Researcher: The target is a cyanovirin-N domain-containing protein from the fungus Emmonsia crescens, possibly just one domain of it. The site spans several strands and their neighbouring loops.

Target sequence: MKIFLPFALALISLGPKTVAAECYAQEGSEHCADRRSVYDSVNDYCIANFNSHANGGYKVYTYRTGKVIISHIGTWNSASECMTAGYSVLSDCYGLKDGGGWVGNGKSFNIQYCDLK

Starting 80-residue minibinder: DEEIEKIIEEIADILEEEVEEIKEEVEEGDDKEEVLKKIKELLDIISVLIQNFPNSKKVEKKLSKAIHELFRLSVILEEN

Modeller: The binder meets that site with its second and third helices. All structures and binding effects here are computed, not measured. Each variant is compared with the template, the best design so far.

Researcher: Binder Ile50 rests on target Ile73, Val103, Gly106 and Lys107, while Gln51 grazes the site. Does predicted binding get worse or better with Ile50→Leu and Gln51→Glu?

Modeller: Worse, most likely. Leucine keeps only target Ile73 and Gly106. Its different branching may fit less well, though the added charge could also matter.

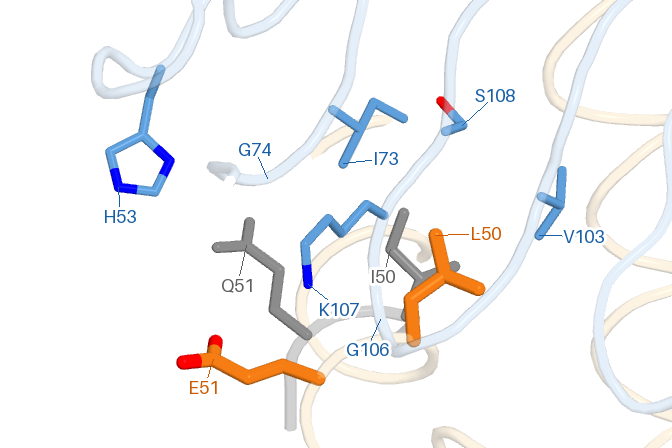
Ile50→Leu and Gln51→Glu near target Ile73, Val103 and Gly106, with old side chains gray, new ones orange and target residues blue. Only one of the repeated predictions is pictured each time, with dashes for its possible hydrogen bonds; the text goes by what most predictions agree on, which may be fewer bonds.

Researcher: Take Ile50→Tyr with Glu79→Val, where the glutamate skims target Tyr58 and Val60. Stronger or weaker?

Modeller: Weaker, by prediction. Tyrosine hydrogen-bonds to the backbone of target Gly104 and Gly106, but the binder shifts and its Arg72 loses a backbone bond to target Lys117. The ring may be too bulky, although neither change is isolated.

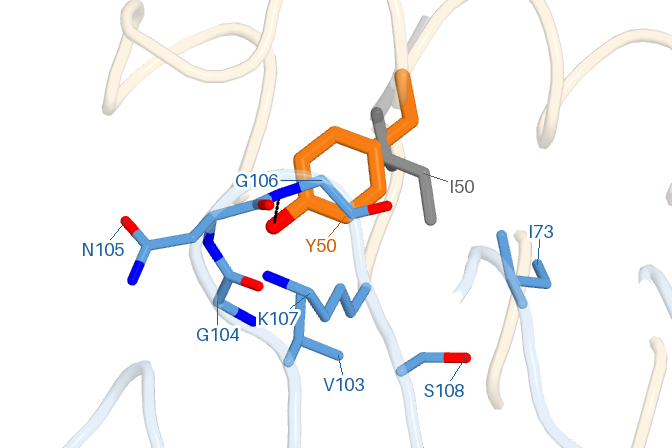
Ile50→Tyr beside target Ile73, Val103, Gly104 and Gly106.

Researcher: Binder Val75, in helix 3, sits against target Tyr58, Ile69 and Leu116. What's the outcome of Val75→Leu?

Modeller: A large reduction in predicted binding, with no reliable placement of the binder. The space probably cannot take a longer side chain.

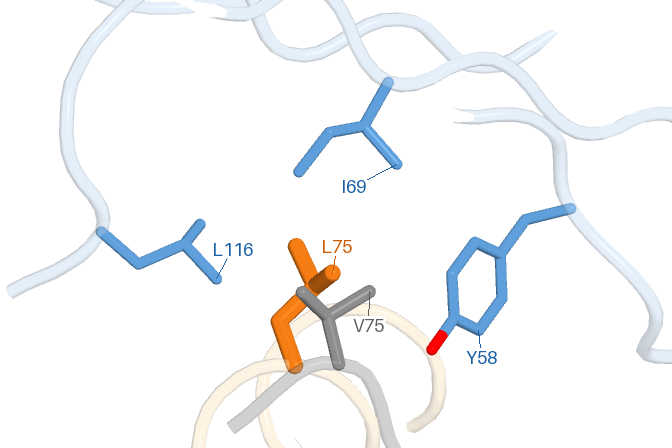
Val75→Leu laid onto the earlier pose, near target Tyr58, Ile69 and Leu116.

Researcher: Binder His68 touches target Tyr24, and Phe71 lies on target Tyr58, Ile69 and Ser71. Is binding worse or better with His68→Met and Phe71→Ser?

Modeller: Worse, the predictions suggest, and the pose becomes uncertain. Serine gives up a broad hydrophobic surface, but this pair alone cannot assign blame.

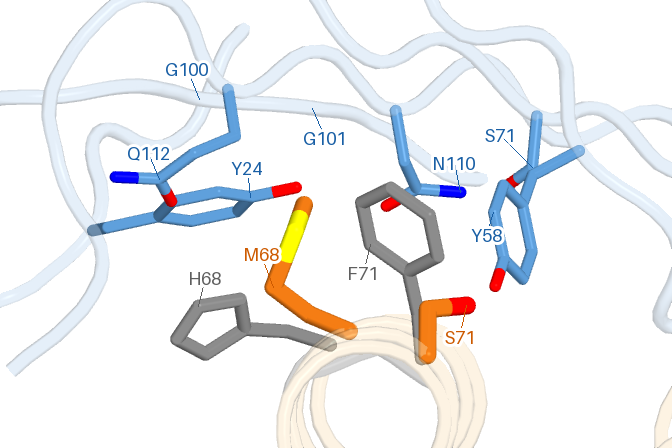
His68→Met and Phe71→Ser laid onto the earlier pose, near target Tyr24, Tyr58 and Ser71.

Researcher: Binder Leu63 only brushes target Val103. Stronger or weaker with Leu63→Asn?

Modeller: Predicted weaker, again without a dependable pose. So slight a contact doesn't explain that; leucine may support the binder's own core.

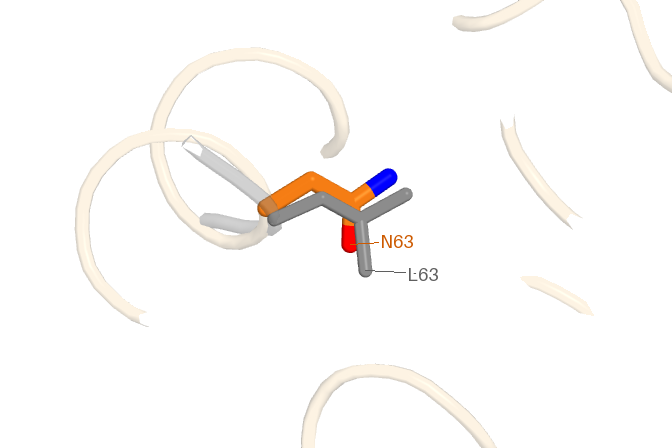
Leu63→Asn, with no target residue close enough to draw.

Researcher: What comes of His68→Met alone, replacing that contact with target Tyr24?

Modeller: A predicted improvement, and this becomes the template. Methionine lies across target Glu22, Cys23, Tyr24, Gly100 and Gly101, with a backbone hydrogen bond to Tyr24. Its flexible chain probably settles into the room the glycines leave. This also implicates Phe71→Ser in the earlier loss.

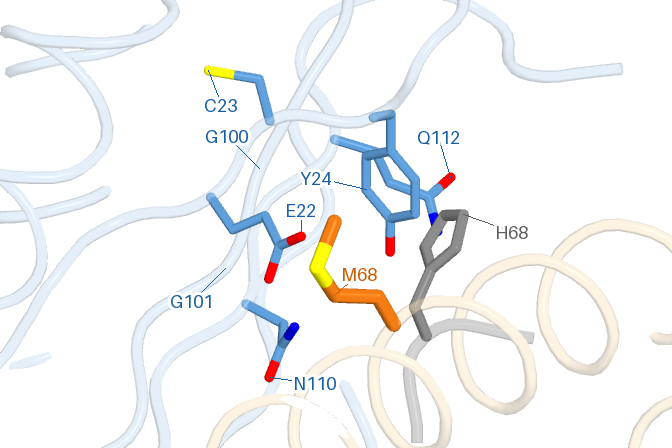
His68→Met beside target Glu22, Cys23, Tyr24, Gly100 and Gly101.

Researcher: Binder Ile76 now touches target Lys117, and Glu78 hydrogen-bonds to target Tyr58. Worse or better with Ile76→Leu and Glu78→Asp?

Modeller: Better, most likely, so both carry forward. Aspartate keeps the bond and packing with Tyr58, while leucine hardly reaches the target. A shorter acid may sacrifice less freedom on binding, but the contacts don't explain the gain or separate the changes.

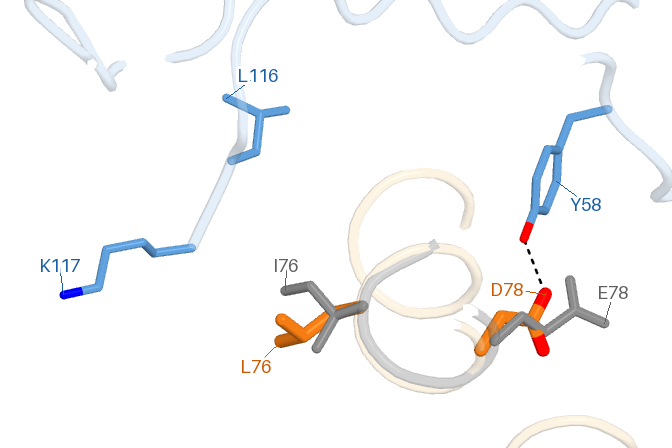
Ile76→Leu and Glu78→Asp near target Tyr58, Leu116 and Lys117.

Researcher: Binder Val75 still rests on target Tyr58 and Ile69. Stronger or weaker with Val75→Asn?

Modeller: Much weaker in the prediction, with no trustworthy pose. Asparagine is near valine's size, but its polar amide probably suits these hydrophobic neighbours poorly.

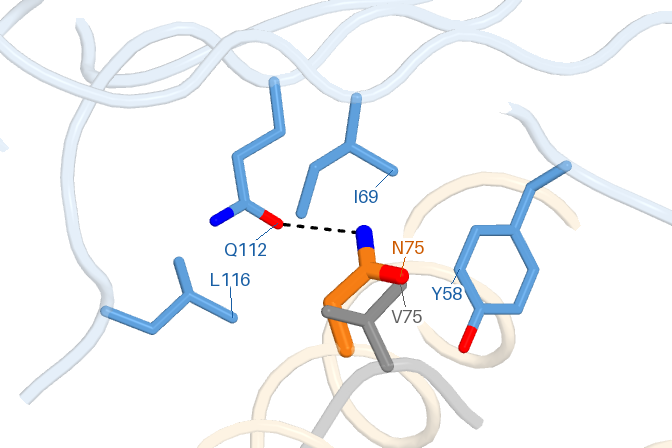
Val75→Asn near target Tyr58, Ile69, Gln112 and Leu116.

Researcher: Binder Ser64 contacts target Val103. What's the outcome of Ser64→Asn?

Modeller: An improvement in computed binding, which the template takes on. Asparagine hydrogen-bonds to the backbone of target Ala20, Gly101 and Trp102, and nestles against Trp102 and Val103. Its amide both donates and accepts bonds, apparently reaching groups that serine cannot.

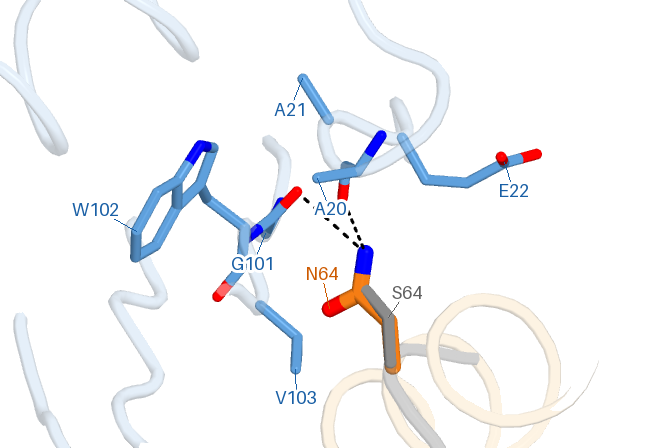
Ser64→Asn beside target Ala20, Gly101, Trp102 and Val103.

Researcher: In helix 2, Leu43 grazes target Gly56 and Ile73, while Ile50 meets target Ile73, Gly106 and Lys107. Worse or better with Leu43→Asn and Ile50→Val?

Modeller: Far worse, most likely. Valine keeps those partners and asparagine touches target Gly56, but binder Asn64 and Met68 each lose a backbone hydrogen bond. Removing leucine may unsettle the helix packing, though either change could be responsible.

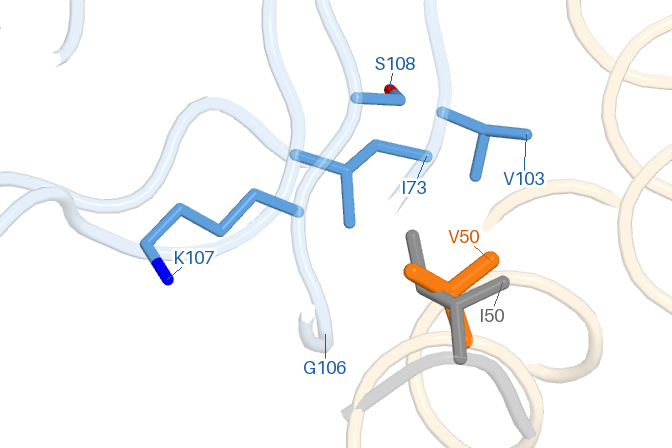
Ile50→Val beside target Ile73, Gly106 and Lys107.

Researcher: Binder Asn64 bonds to the backbone of target Ala20, Gly101 and Trp102. Stronger or weaker with Asn64→Met?

Modeller: Predicted to be much weaker. Methionine leans on target Glu22, Trp102 and Val103, but those hydrogen bonds vanish. Packing alone seems a poor substitute, even with a new salt bridge from binder Lys65 to target Glu22.

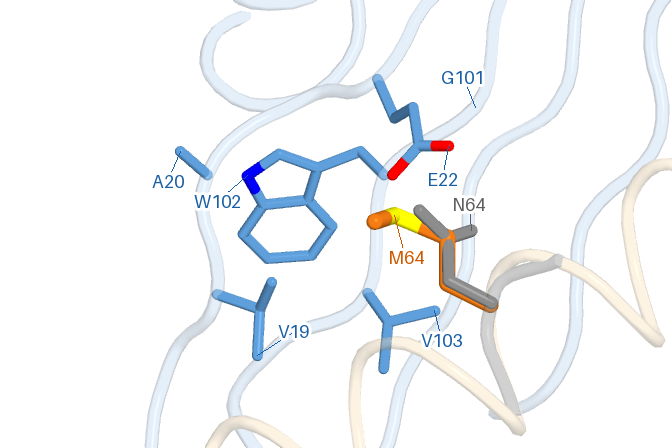
Asn64→Met near target Ala20, Gly101 and Trp102, with the old binder laid onto the new pose.

Researcher: Binder Glu79 now forms a salt bridge with target Lys67. What does Glu79→Asp do?

Modeller: No meaningful shift is predicted, so the template stays. The shorter acid scarcely reaches the lysine, suggesting that the bridge contributes little.

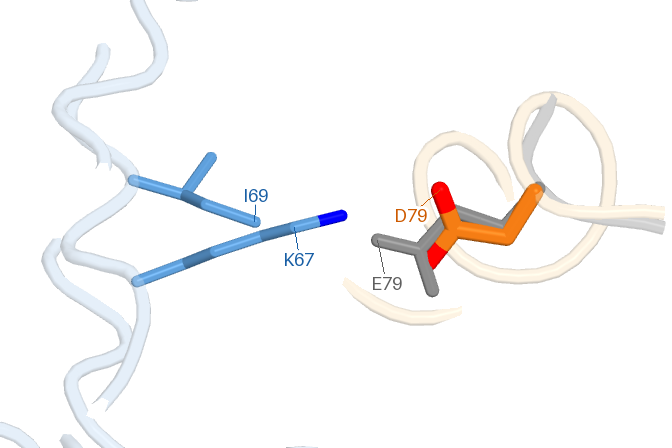
Glu79→Asp near target Lys67 and Ile69.

Researcher: Binder Glu60 touches target Val103, and Phe71 sits on target Ser71 and Asn110. Worse or better with Glu60→Leu and Phe71→Met?

Modeller: Most likely neither, and they aren't kept. Leucine adds target Thr18; methionine retains both partners and adds target Tyr58. Binder position 71 may need hydrophobic bulk more than a ring, although the changes could offset each other.

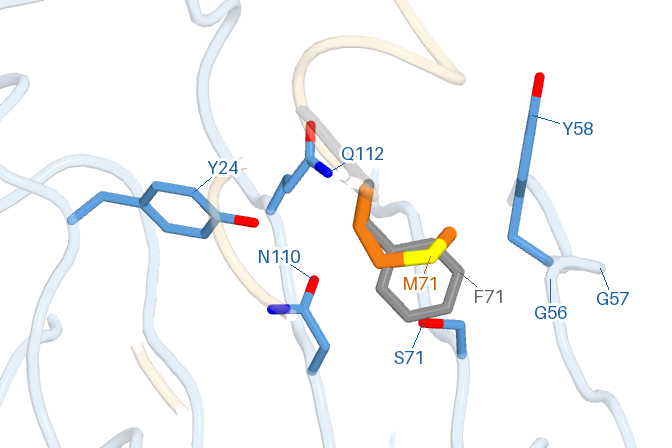
Phe71→Met beside target Tyr58, Ser71 and Asn110.

Researcher: Binder Lys57 skims target Thr18. Stronger or weaker with Lys57→Arg?

Modeller: Neither; predicted binding is about equal, and lysine stays. Arginine merely brushes target Val19, as might be expected of a like-charged swap at the rim.

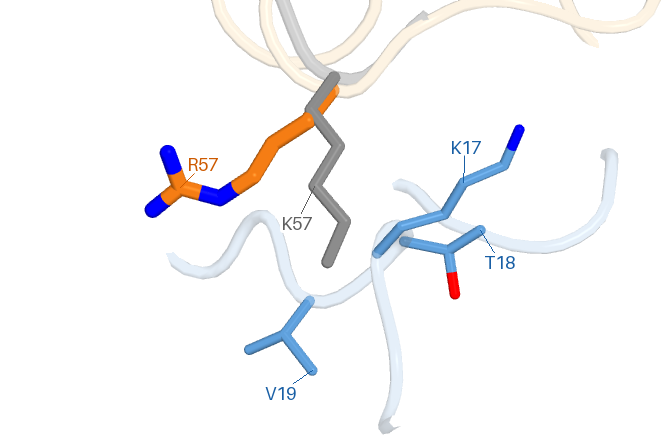
Lys57→Arg near target Lys17, Thr18 and Val19.

Researcher: Binder Lys61 grazes target Glu22, and Glu79 pairs with target Lys67. What's the outcome of Lys61→Pro with Glu79→Asn?

Modeller: No real shift in computed binding, so the template stands. Neither new residue holds a steady contact, again suggesting a dispensable bridge. Proline usually strains helices, but may be tolerated this near the start of one.

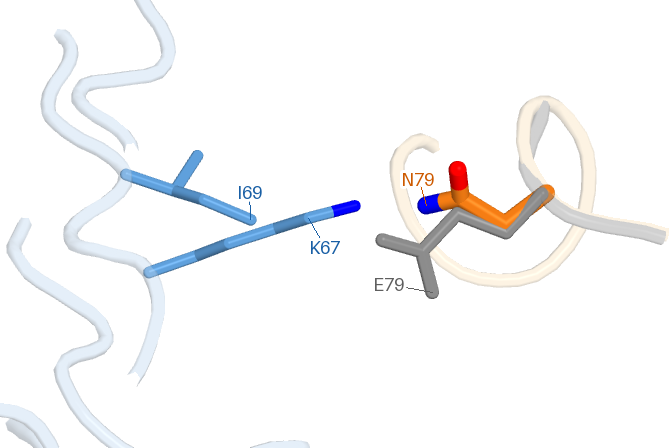
Glu79→Asn near target Lys67 and Ile69.

Researcher: Back to binder Val75, against target Tyr58 and Ile69. Worse or better with Val75→Ile?

Modeller: Far worse, most likely. Isoleucine keeps both partners and adds target Gln112, but binder Arg72 and Leu76 lose their hold on target Lys117. One extra carbon may wedge the helix away.

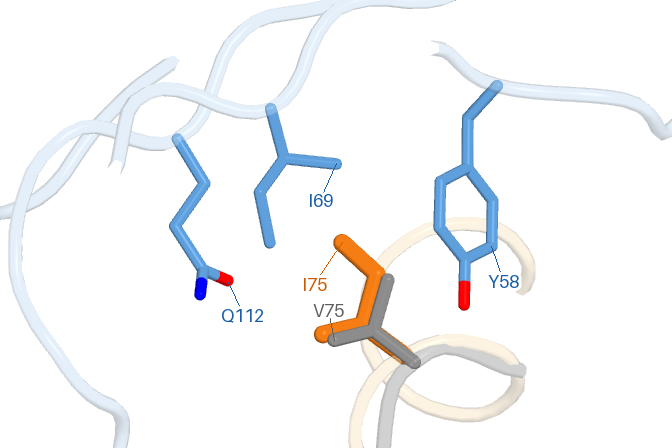
Val75→Ile beside target Tyr58, Ile69 and Gln112.

Researcher: Which design comes out best overall?

Modeller: The one carrying Ser64→Asn, His68→Met, Ile76→Leu and Glu78→Asp. It is predicted to bind far better than the start, with a confidently modelled interface.

Final sequence: DEEIEKIIEEIADILEEEVEEIKEEVEEGDDKEEVLKKIKELLDIISVLIQNFPNSKKVEKKLNKAIMELFRLSVLLDEN

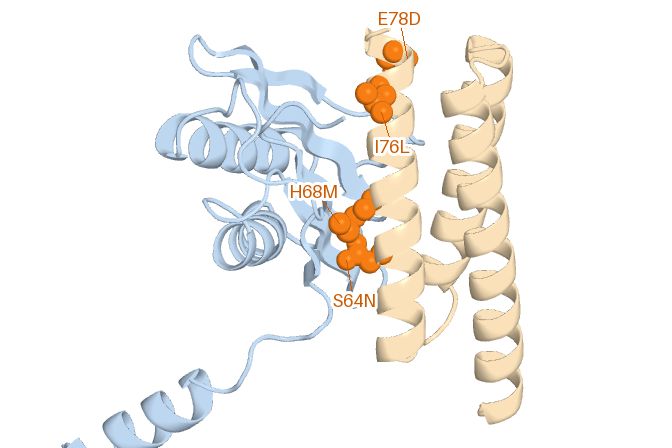
The final complex, with target pale blue, binder pale orange and changed side chains as orange spheres.

Researcher: So what does this target want from a binder?

Modeller: The predictions favor an interface carried by helix 3. They prefer asparagine at binder position 64, bonding to the target backbone, and methionine at 68, lying over target Tyr24 and the nearby glycines. Position 71 seems to need a large hydrophobic residue. At 75, against target Tyr58 and Ile69, valine beats both larger and polar alternatives.

Binder Arg72 bonds to the backbone of target Lys117, and Asp78 to target Tyr58, though aspartate's advantage appears only alongside Leu76. Binder positions 57, 60, 61 and 79 look tolerant. The predictions favor keeping binder Ile50, whose replacements all come paired with other changes, and avoiding polar substitutes for Leu63 and probably Leu43, however little those leucines touch the target.